The binder, a nanobody, covered a surface of an Alphaproteobacteria toxin where helices rich in aromatic residues meet histidine-bearing strands and their neighbouring loops. Nothing was tested in the laboratory, and all structures and effects on binding were computed.

Target sequence: MKSIKYARQANADLEDITDYTARTWGAQQAKKYIREIRAQVASIANGDAVYQPLQVARSGMFKCRVNRHLVIFEQTNDEIRIIRILHEAMDVPRQITS

Starting binder sequence: EVQLVESGGGLVQAGGSLRLSCAASGRTPGLIVMGWFRQAPGKERTFVARIVLLYSSTYYADSVKGRFTISRDNAKNTVYLQMNSLKPEDTAIYYCAAMLFNGDSTDYDYWGQGTQVTVSS

Predicted structure:
Amino acid sequence: MKSIKYARQANADLEDITDYTARTWGAQQAKKYIREIRAQVASIANGDAVYQPLQVARSGMFKCRVNRHLVIFEQTNDEIRIIRILHEAMDVPRQITS
Amino acid sequence: EVQLVESGGGLVQAGGSLRLSCAASGRTPGLIVMGWFRQAPGKERTFVARIVLLYSSTYYADSVKGRFTISRDNAKNTVYLQMNSLKPEDTAIYYCAAMLFNGDSTDYDYWGQGTQVTVSS
Repeated sequence: MKSIKYARQANADLEDITDYTARTWGAQQAKKYIREIRAQVASIANGDAVYQPLQVARSGMFKCRVNRHLVIFEQTNDEIRIIRILHEAMDVPRQITS
Repeated sequence: EVQLVESGGGLVQAGGSLRLSCAASGRTPGLIVMGWFRQAPGKERTFVARIVLLYSSTYYADSVKGRFTISRDNAKNTVYLQMNSLKPEDTAIYYCAAMLFNGDSTDYDYWGQGTQVTVSS
């Protein structure tokens, strides 16, 4: 299992998601959603997650979906570095480029 | 259940402008993305523009970039599509669509009935 580090911006993304979800859907839903995100990050680190290269970024960056968000990360042999956690619509439109 | 109502469609001369509105009503907590699609006669529905409400990030199809602007009313769940420099090729039924923050699909969850835009030469 690789170690996990969250960039400062990724921590800020999580805080924003928590606040939005809590205001919109309530505190229990916010806790559940954050738990889902953290569980998917753990799955990336232990090799159980399915993820894709980030098409418009430099080599070595990846994206992994959790619900309607994408975890944007880099990895080495020893480490997963979480760069951003963005809503899926911010990475679209692949339909437009095809 | 969310209901989306488009307005502002009509007939306009080439080079003209129109402003479409889409109002979301009903159970709107959790809306995170609102967008516009269009369907020309005999064609598939295609993406036009979207706004990600939490981030205020906007995205456009290449064919409308620089001519169309999506925006929102911060006090309401209403989005606008300002369409400038209209071309006959922009003639279509324009649909509003919305995504929930915590949905299970990559598709939009709700769709409006559409509003006709006709651009004459």

Numbering is sequential along each chain and follows no antibody scheme. Initially, the binder's CDR1 loop lay against target Tyr20, Thr24 and His87, and CDR2 covered Tyr20, Ala89 and Met90. CDR3 reached the aromatic residues and made polar contacts with target Asn67 and Arg68. Each design was made from, and compared with, the best so far, called the baseline.

## Design 1: F101Y

Here F101Y in CDR3 was examined, and it diminished predicted binding. Binder Phe101 had nestled among target Ile17, Tyr20, Tyr33 and His69. Tyrosine adds a hydroxyl that needs room and a polar partner, but the variant could not be placed reliably, leaving the cause unresolved.

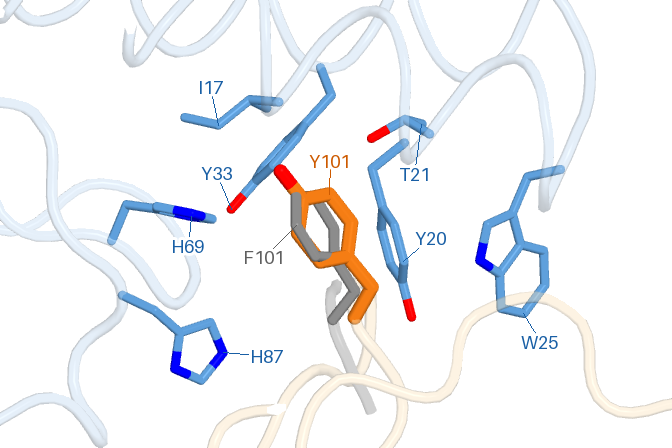
F101Y is shown with the old side chain in gray, the new one in orange and target residues, including Ile17, Tyr20, Tyr33 and His69, in blue. Only one of the repeated predictions is pictured each time, with dashes for its possible hydrogen bonds; some don't hold up in repeat predictions, and the text doesn't count them.

## Design 2: G103Q

For the G103Q variant, predicted affinity fell relative to the baseline. Gly103 in CDR3 had only grazed target Asn67 and Arg68, and the variant's binding geometry was uncertain. The loop may have needed the small size or backbone freedom of glycine.

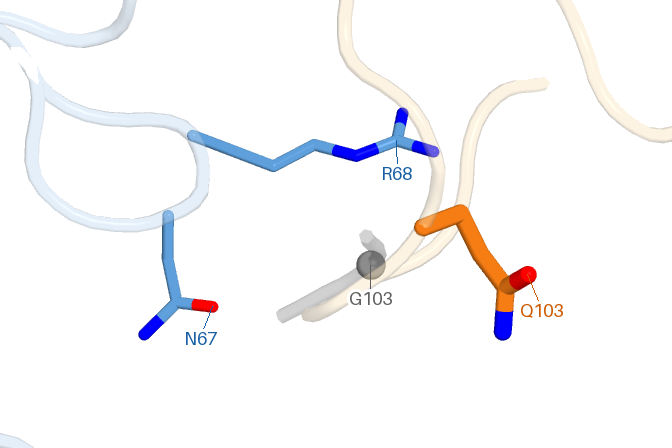
G103Q is shown beside target Asn67 and Arg68.

## Design 3: Y55D

Y55D was computed to be a probable impairment. Tyr55 in CDR2 had rested against target Met90. No dependable structure emerged, but a short, charged aspartate would plausibly be a poor substitute for an aromatic ring beside methionine.

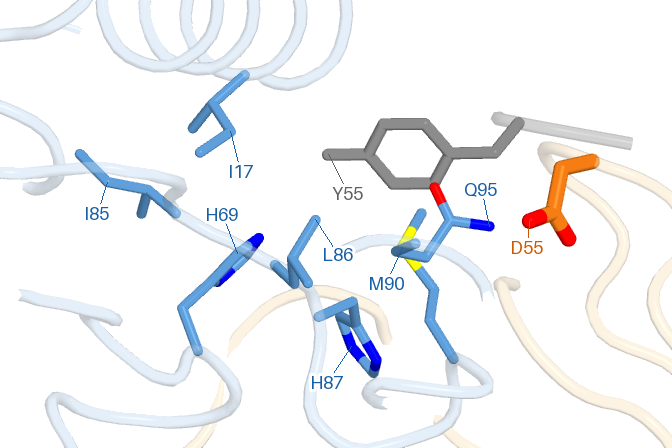
Y55D is shown with target Met90, His87 and surrounding residues.

## Design 4: V33K and S57Y

With V33K and S57Y together, the modelled association seemed to deteriorate. Val33 in CDR1 had lightly brushed target His87 and Ala89, as Ser57 in CDR2 had Met90. Larger side chains may have crowded these margins, but the variant's placement was unsure and neither mutation was tested alone.

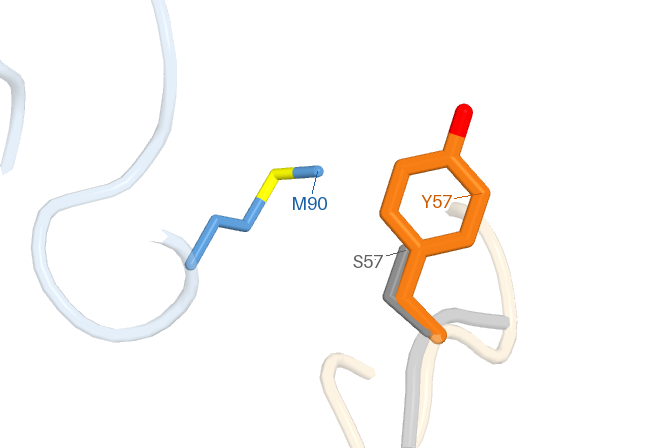
S57Y is shown near target Met90, with the variant laid onto the earlier design's pose.

## Design 5: N102I

N102I improved predicted affinity over the baseline and was carried forward. Asn102 in CDR3 had touched target Tyr33 and hydrogen-bonded to Asn67, whereas isoleucine gave up that bond and lay against both Trp25 and Tyr33. Binder Phe101 gained contact with target His87 but left Tyr33, while binder Pro29 and Ile32 lost target Thr24 and Tyr20, respectively. Covering the aromatic patch with a nonpolar side chain apparently outweighed these losses.

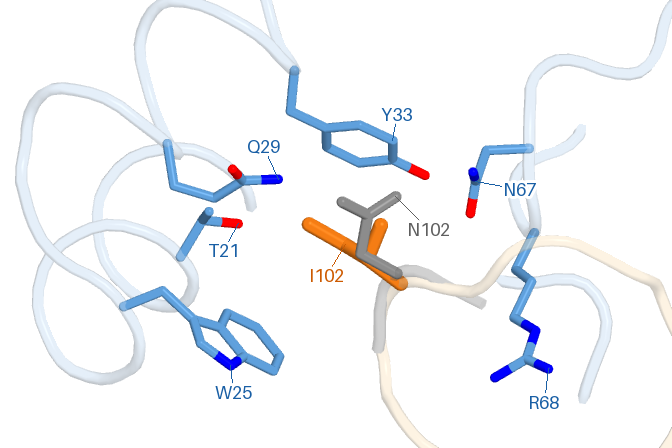
N102I is shown among target Trp25, Gln29, Tyr33 and Asn67.

## Design 6: L54I

The computed verdict on L54I was that it was inconsequential, and the baseline was kept. Leucine and isoleucine at this CDR2 position both leaned on target Tyr20, suggesting that the ring accepted either branching pattern.

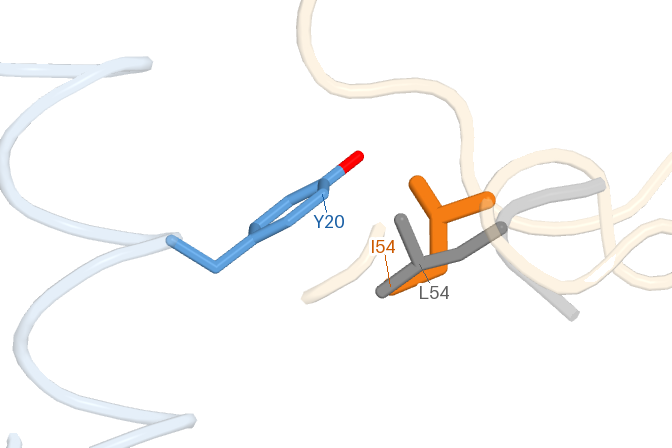
L54I is shown next to target Tyr20.

## Design 7: M99R

When M99R was examined, predicted binding was greatly diminished. Met99 in CDR3 had lain along target Arg68. The variant gave no trustworthy structure, but a new positive charge beside that arginine could have repelled it and disturbed its other contacts with the loop.

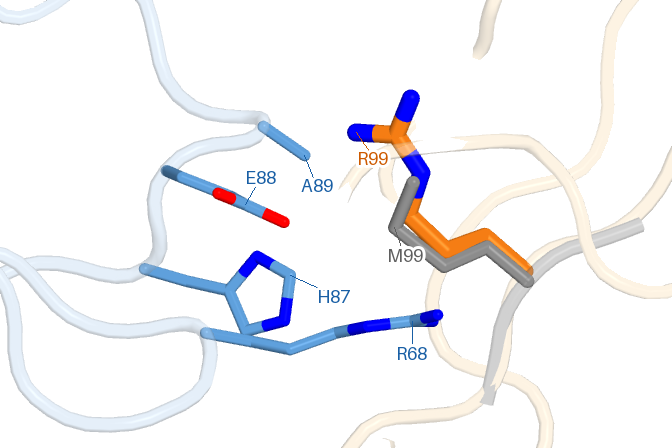
M99R is shown with target Arg68, His87, Glu88 and Ala89.

## Design 8: Y55I and I102N

For the variant combining Y55I and I102N, expected affinity fell steeply, and no clear binding mode remained. Binder Tyr55 had covered target Met90, and binder Ile102 had covered target Trp25 and Tyr33. Reversing the earlier gain at position 102 probably contributed, but its share could not be separated from the loss of the CDR2 ring.

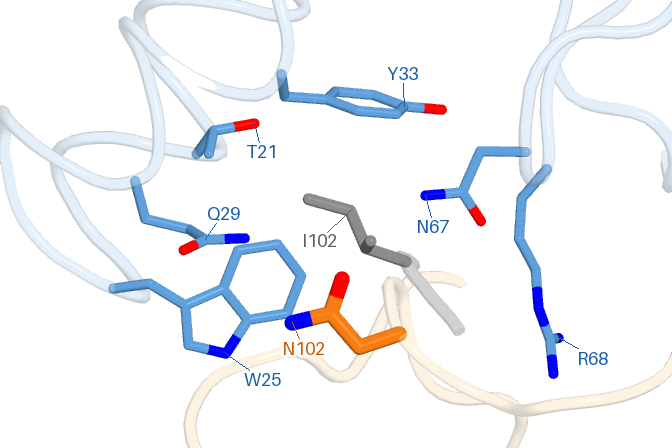
I102N is shown among target Trp25, Gln29, Tyr33 and Asn67.

## Design 9: T106I

T106I registered in the predictions as a probable impairment, and a large one. Thr106 in CDR3 had sat against target Arg65. A bulkier side chain without a hydroxyl may have suited this charged neighbour poorly, although the variant could not be positioned well enough to tell.

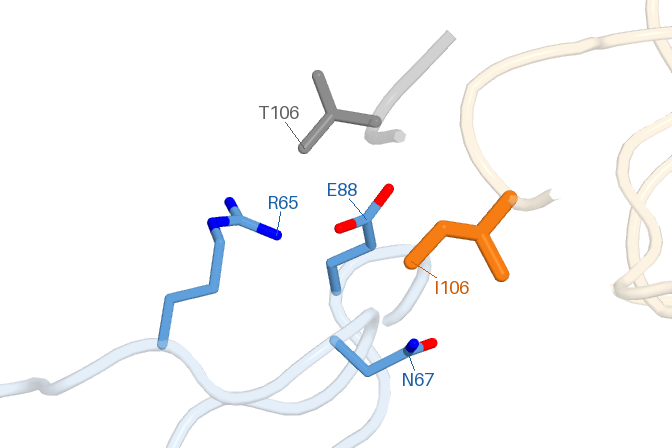
T106I is shown near target Arg65, Asn67 and Glu88, with the variant overlaid on the earlier design's pose.

## Design 10: D109E

With D109E, the modelled association seemed to weaken. Asp109 in CDR3 had formed a salt bridge with target Arg68, and the variant's contacts could not be established. Glutamate keeps the charge but adds a methylene group, so the bridge probably depended on reach as well as charge.

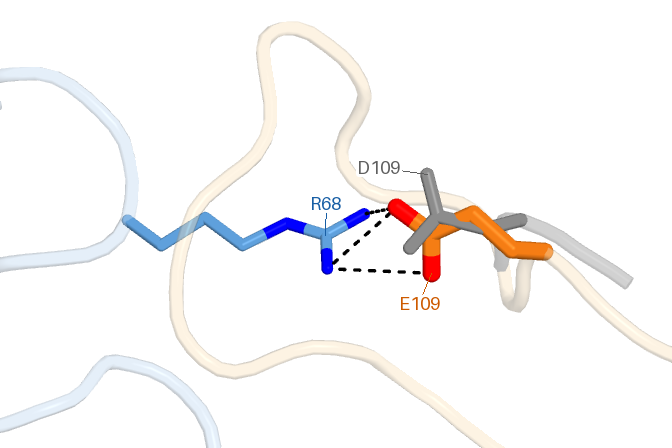
D109E is shown beside target Arg68.

## Design 11: L54I and F101Y

L54I and F101Y together improved predicted affinity over the baseline, and both were carried forward. Binder Ile54 stayed against target Tyr20. Binder Tyr101 kept the phenylalanine's contacts with target Tyr20, Trp25, His69 and His87, including a backbone hydrogen bond to His87. It lost Ile17 but added a hydrogen bond to His69.

That bond may have helped, yet neither mutation could be credited alone. L54I had been neutral by itself, and F101Y had been unfavorable before N102I was present, so the value of the tyrosine apparently depended on its surroundings.

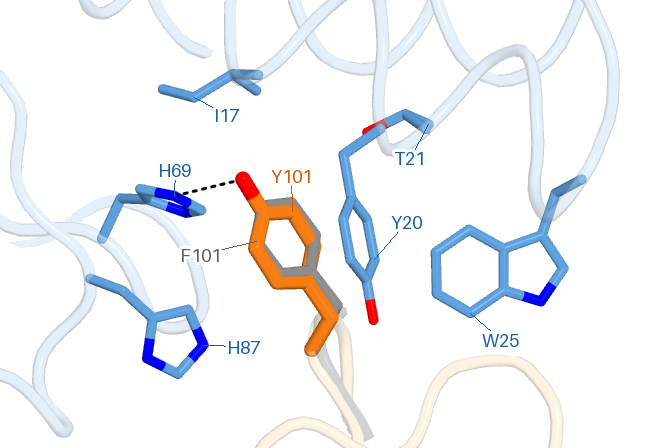
F101Y is shown among target Ile17, Tyr20, Trp25, His69 and His87.

## Design 12: L100A

The L100A variant was judged detrimental to predicted binding. Both residues at this CDR3 position made a backbone hydrogen bond to target Arg68, so the contacts did not explain the result. Leucine may have helped to support the loop's shape.

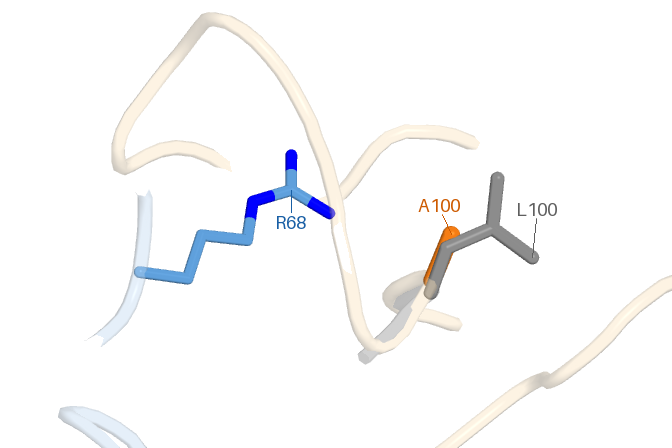
L100A is shown next to target Arg68.

## Design 13: I32Y

Here I32Y in CDR1 was examined. It greatly enhanced predicted binding and entered the baseline. Binder Ile32 had contacted target His87, whereas tyrosine spanned both His87 and Tyr20. Packing also appeared between binder Arg50 and target Ala89, binder Val52 and target Met90, and binder Tyr101 and target Ile17. The larger, aromatic side chain probably filled space between the target's rings and helped to seat the other loops.

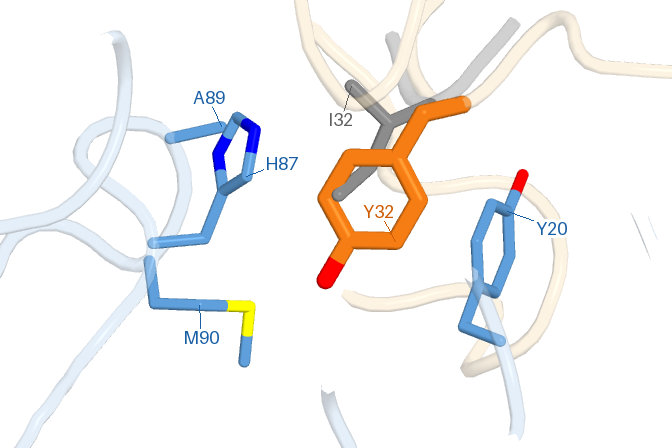
I32Y is shown with target Tyr20, His87, Ala89 and Met90.

## Design 14: G103N

For the G103N variant, computed affinity dropped far below the baseline. The backbone of binder Gly103 had by now formed a hydrogen bond to target Asn67, and no reliable arrangement was found with asparagine. As with glutamine earlier, the result suggested that this part of CDR3 had little tolerance for an added side chain.

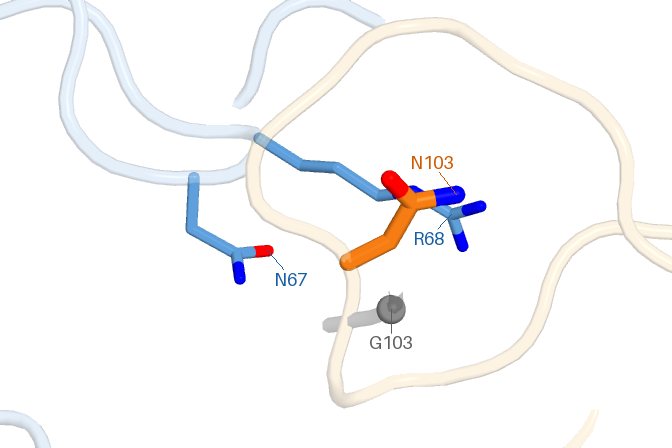
G103N is shown beside target Asn67 and Arg68, with the variant superimposed on the earlier design's pose.

## Design 15: S105T

S105T was predicted to be a probable wash and was not retained. Serine and threonine at this CDR3 position both bonded to target Arg68 through the backbone, which likely explained why an extra methyl group mattered little.

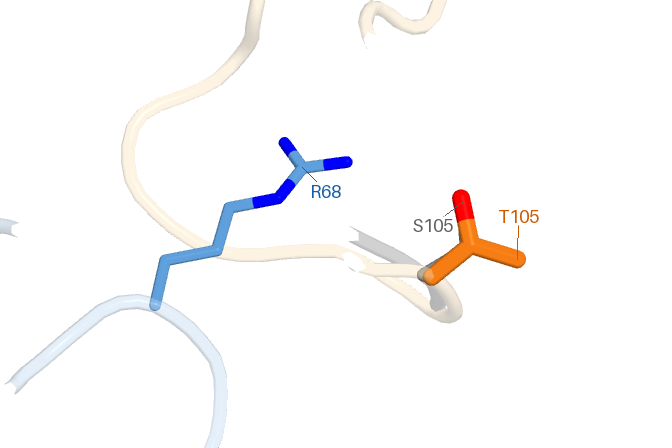
S105T is shown near target Arg68.

## Design 16: Y32S

With Y32S, the modelled association seemed to deteriorate sharply. Serine in CDR1 still touched target His87 and even hydrogen-bonded to it, but no longer reached Tyr20. Binder Tyr101 also lost its contact with target Ile17 and its backbone bond to His87. A small polar residue apparently could not replace the ring's broad packing.

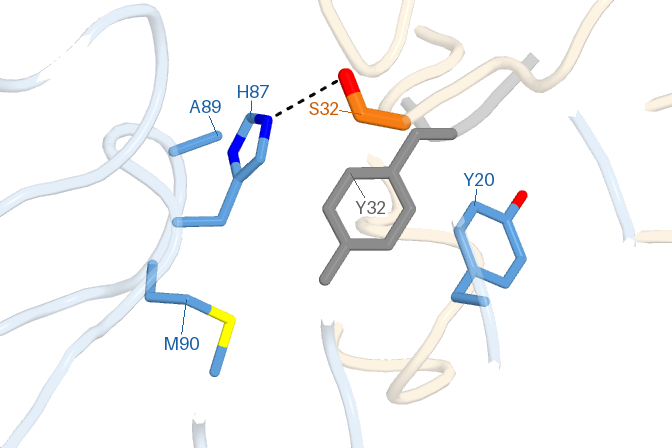
Y32S is shown with target Tyr20, His87, Ala89 and Met90.

## The final design and the target's preferences

Design 13 was the best overall. It carried I32Y, L54I, F101Y and N102I, and was predicted to bind far better than the starting nanobody.

Final binder sequence: EVQLVESGGGLVQAGGSLRLSCAASGRTPGLYVMGWFRQAPGKERTFVARIVLIYSSTYYADSVKGRFTISRDNAKNTVYLQMNSLKPEDTAIYYCAAMLYIGDSTDYDYWGQGTQVTVSS

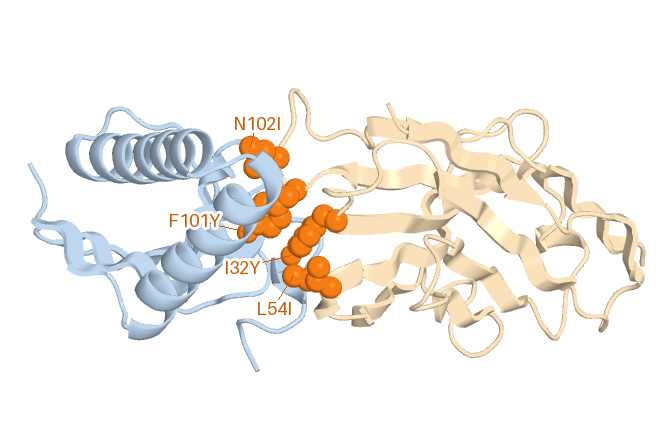
The final complex is shown with the target in pale blue, the binder in pale orange and the side chains that differ from the start as orange spheres.

The predictions favored aromatic and nonpolar side chains over the target's rings. Binder Tyr32 bridged target Tyr20 and His87, and binder Ile102 covered target Trp25 and Tyr33. Position 101 held a central ring, with tyrosine bonding to target His69 and favored only in the company of binder Ile54 and Ile102. In CDR2, either leucine or isoleucine served at position 54, while Arg50, Val52, Tyr55 and Tyr59 covered the target loop around Ala89 and Met90.

Around target Arg65, Asn67 and Arg68, the predictions favored preserving the binder's original residues: uncharged Met99, bulky Leu100, flexible Gly103, small polar Thr106 and the short acid Asp109. Position 105 accepted serine or threonine. The changes they disfavored included a positive charge at 99, an amide side chain at 103, a larger nonpolar residue at 106, a longer acid at 109, the paired enlargement of 33 and 57, and removal of the rings at 32 or 55.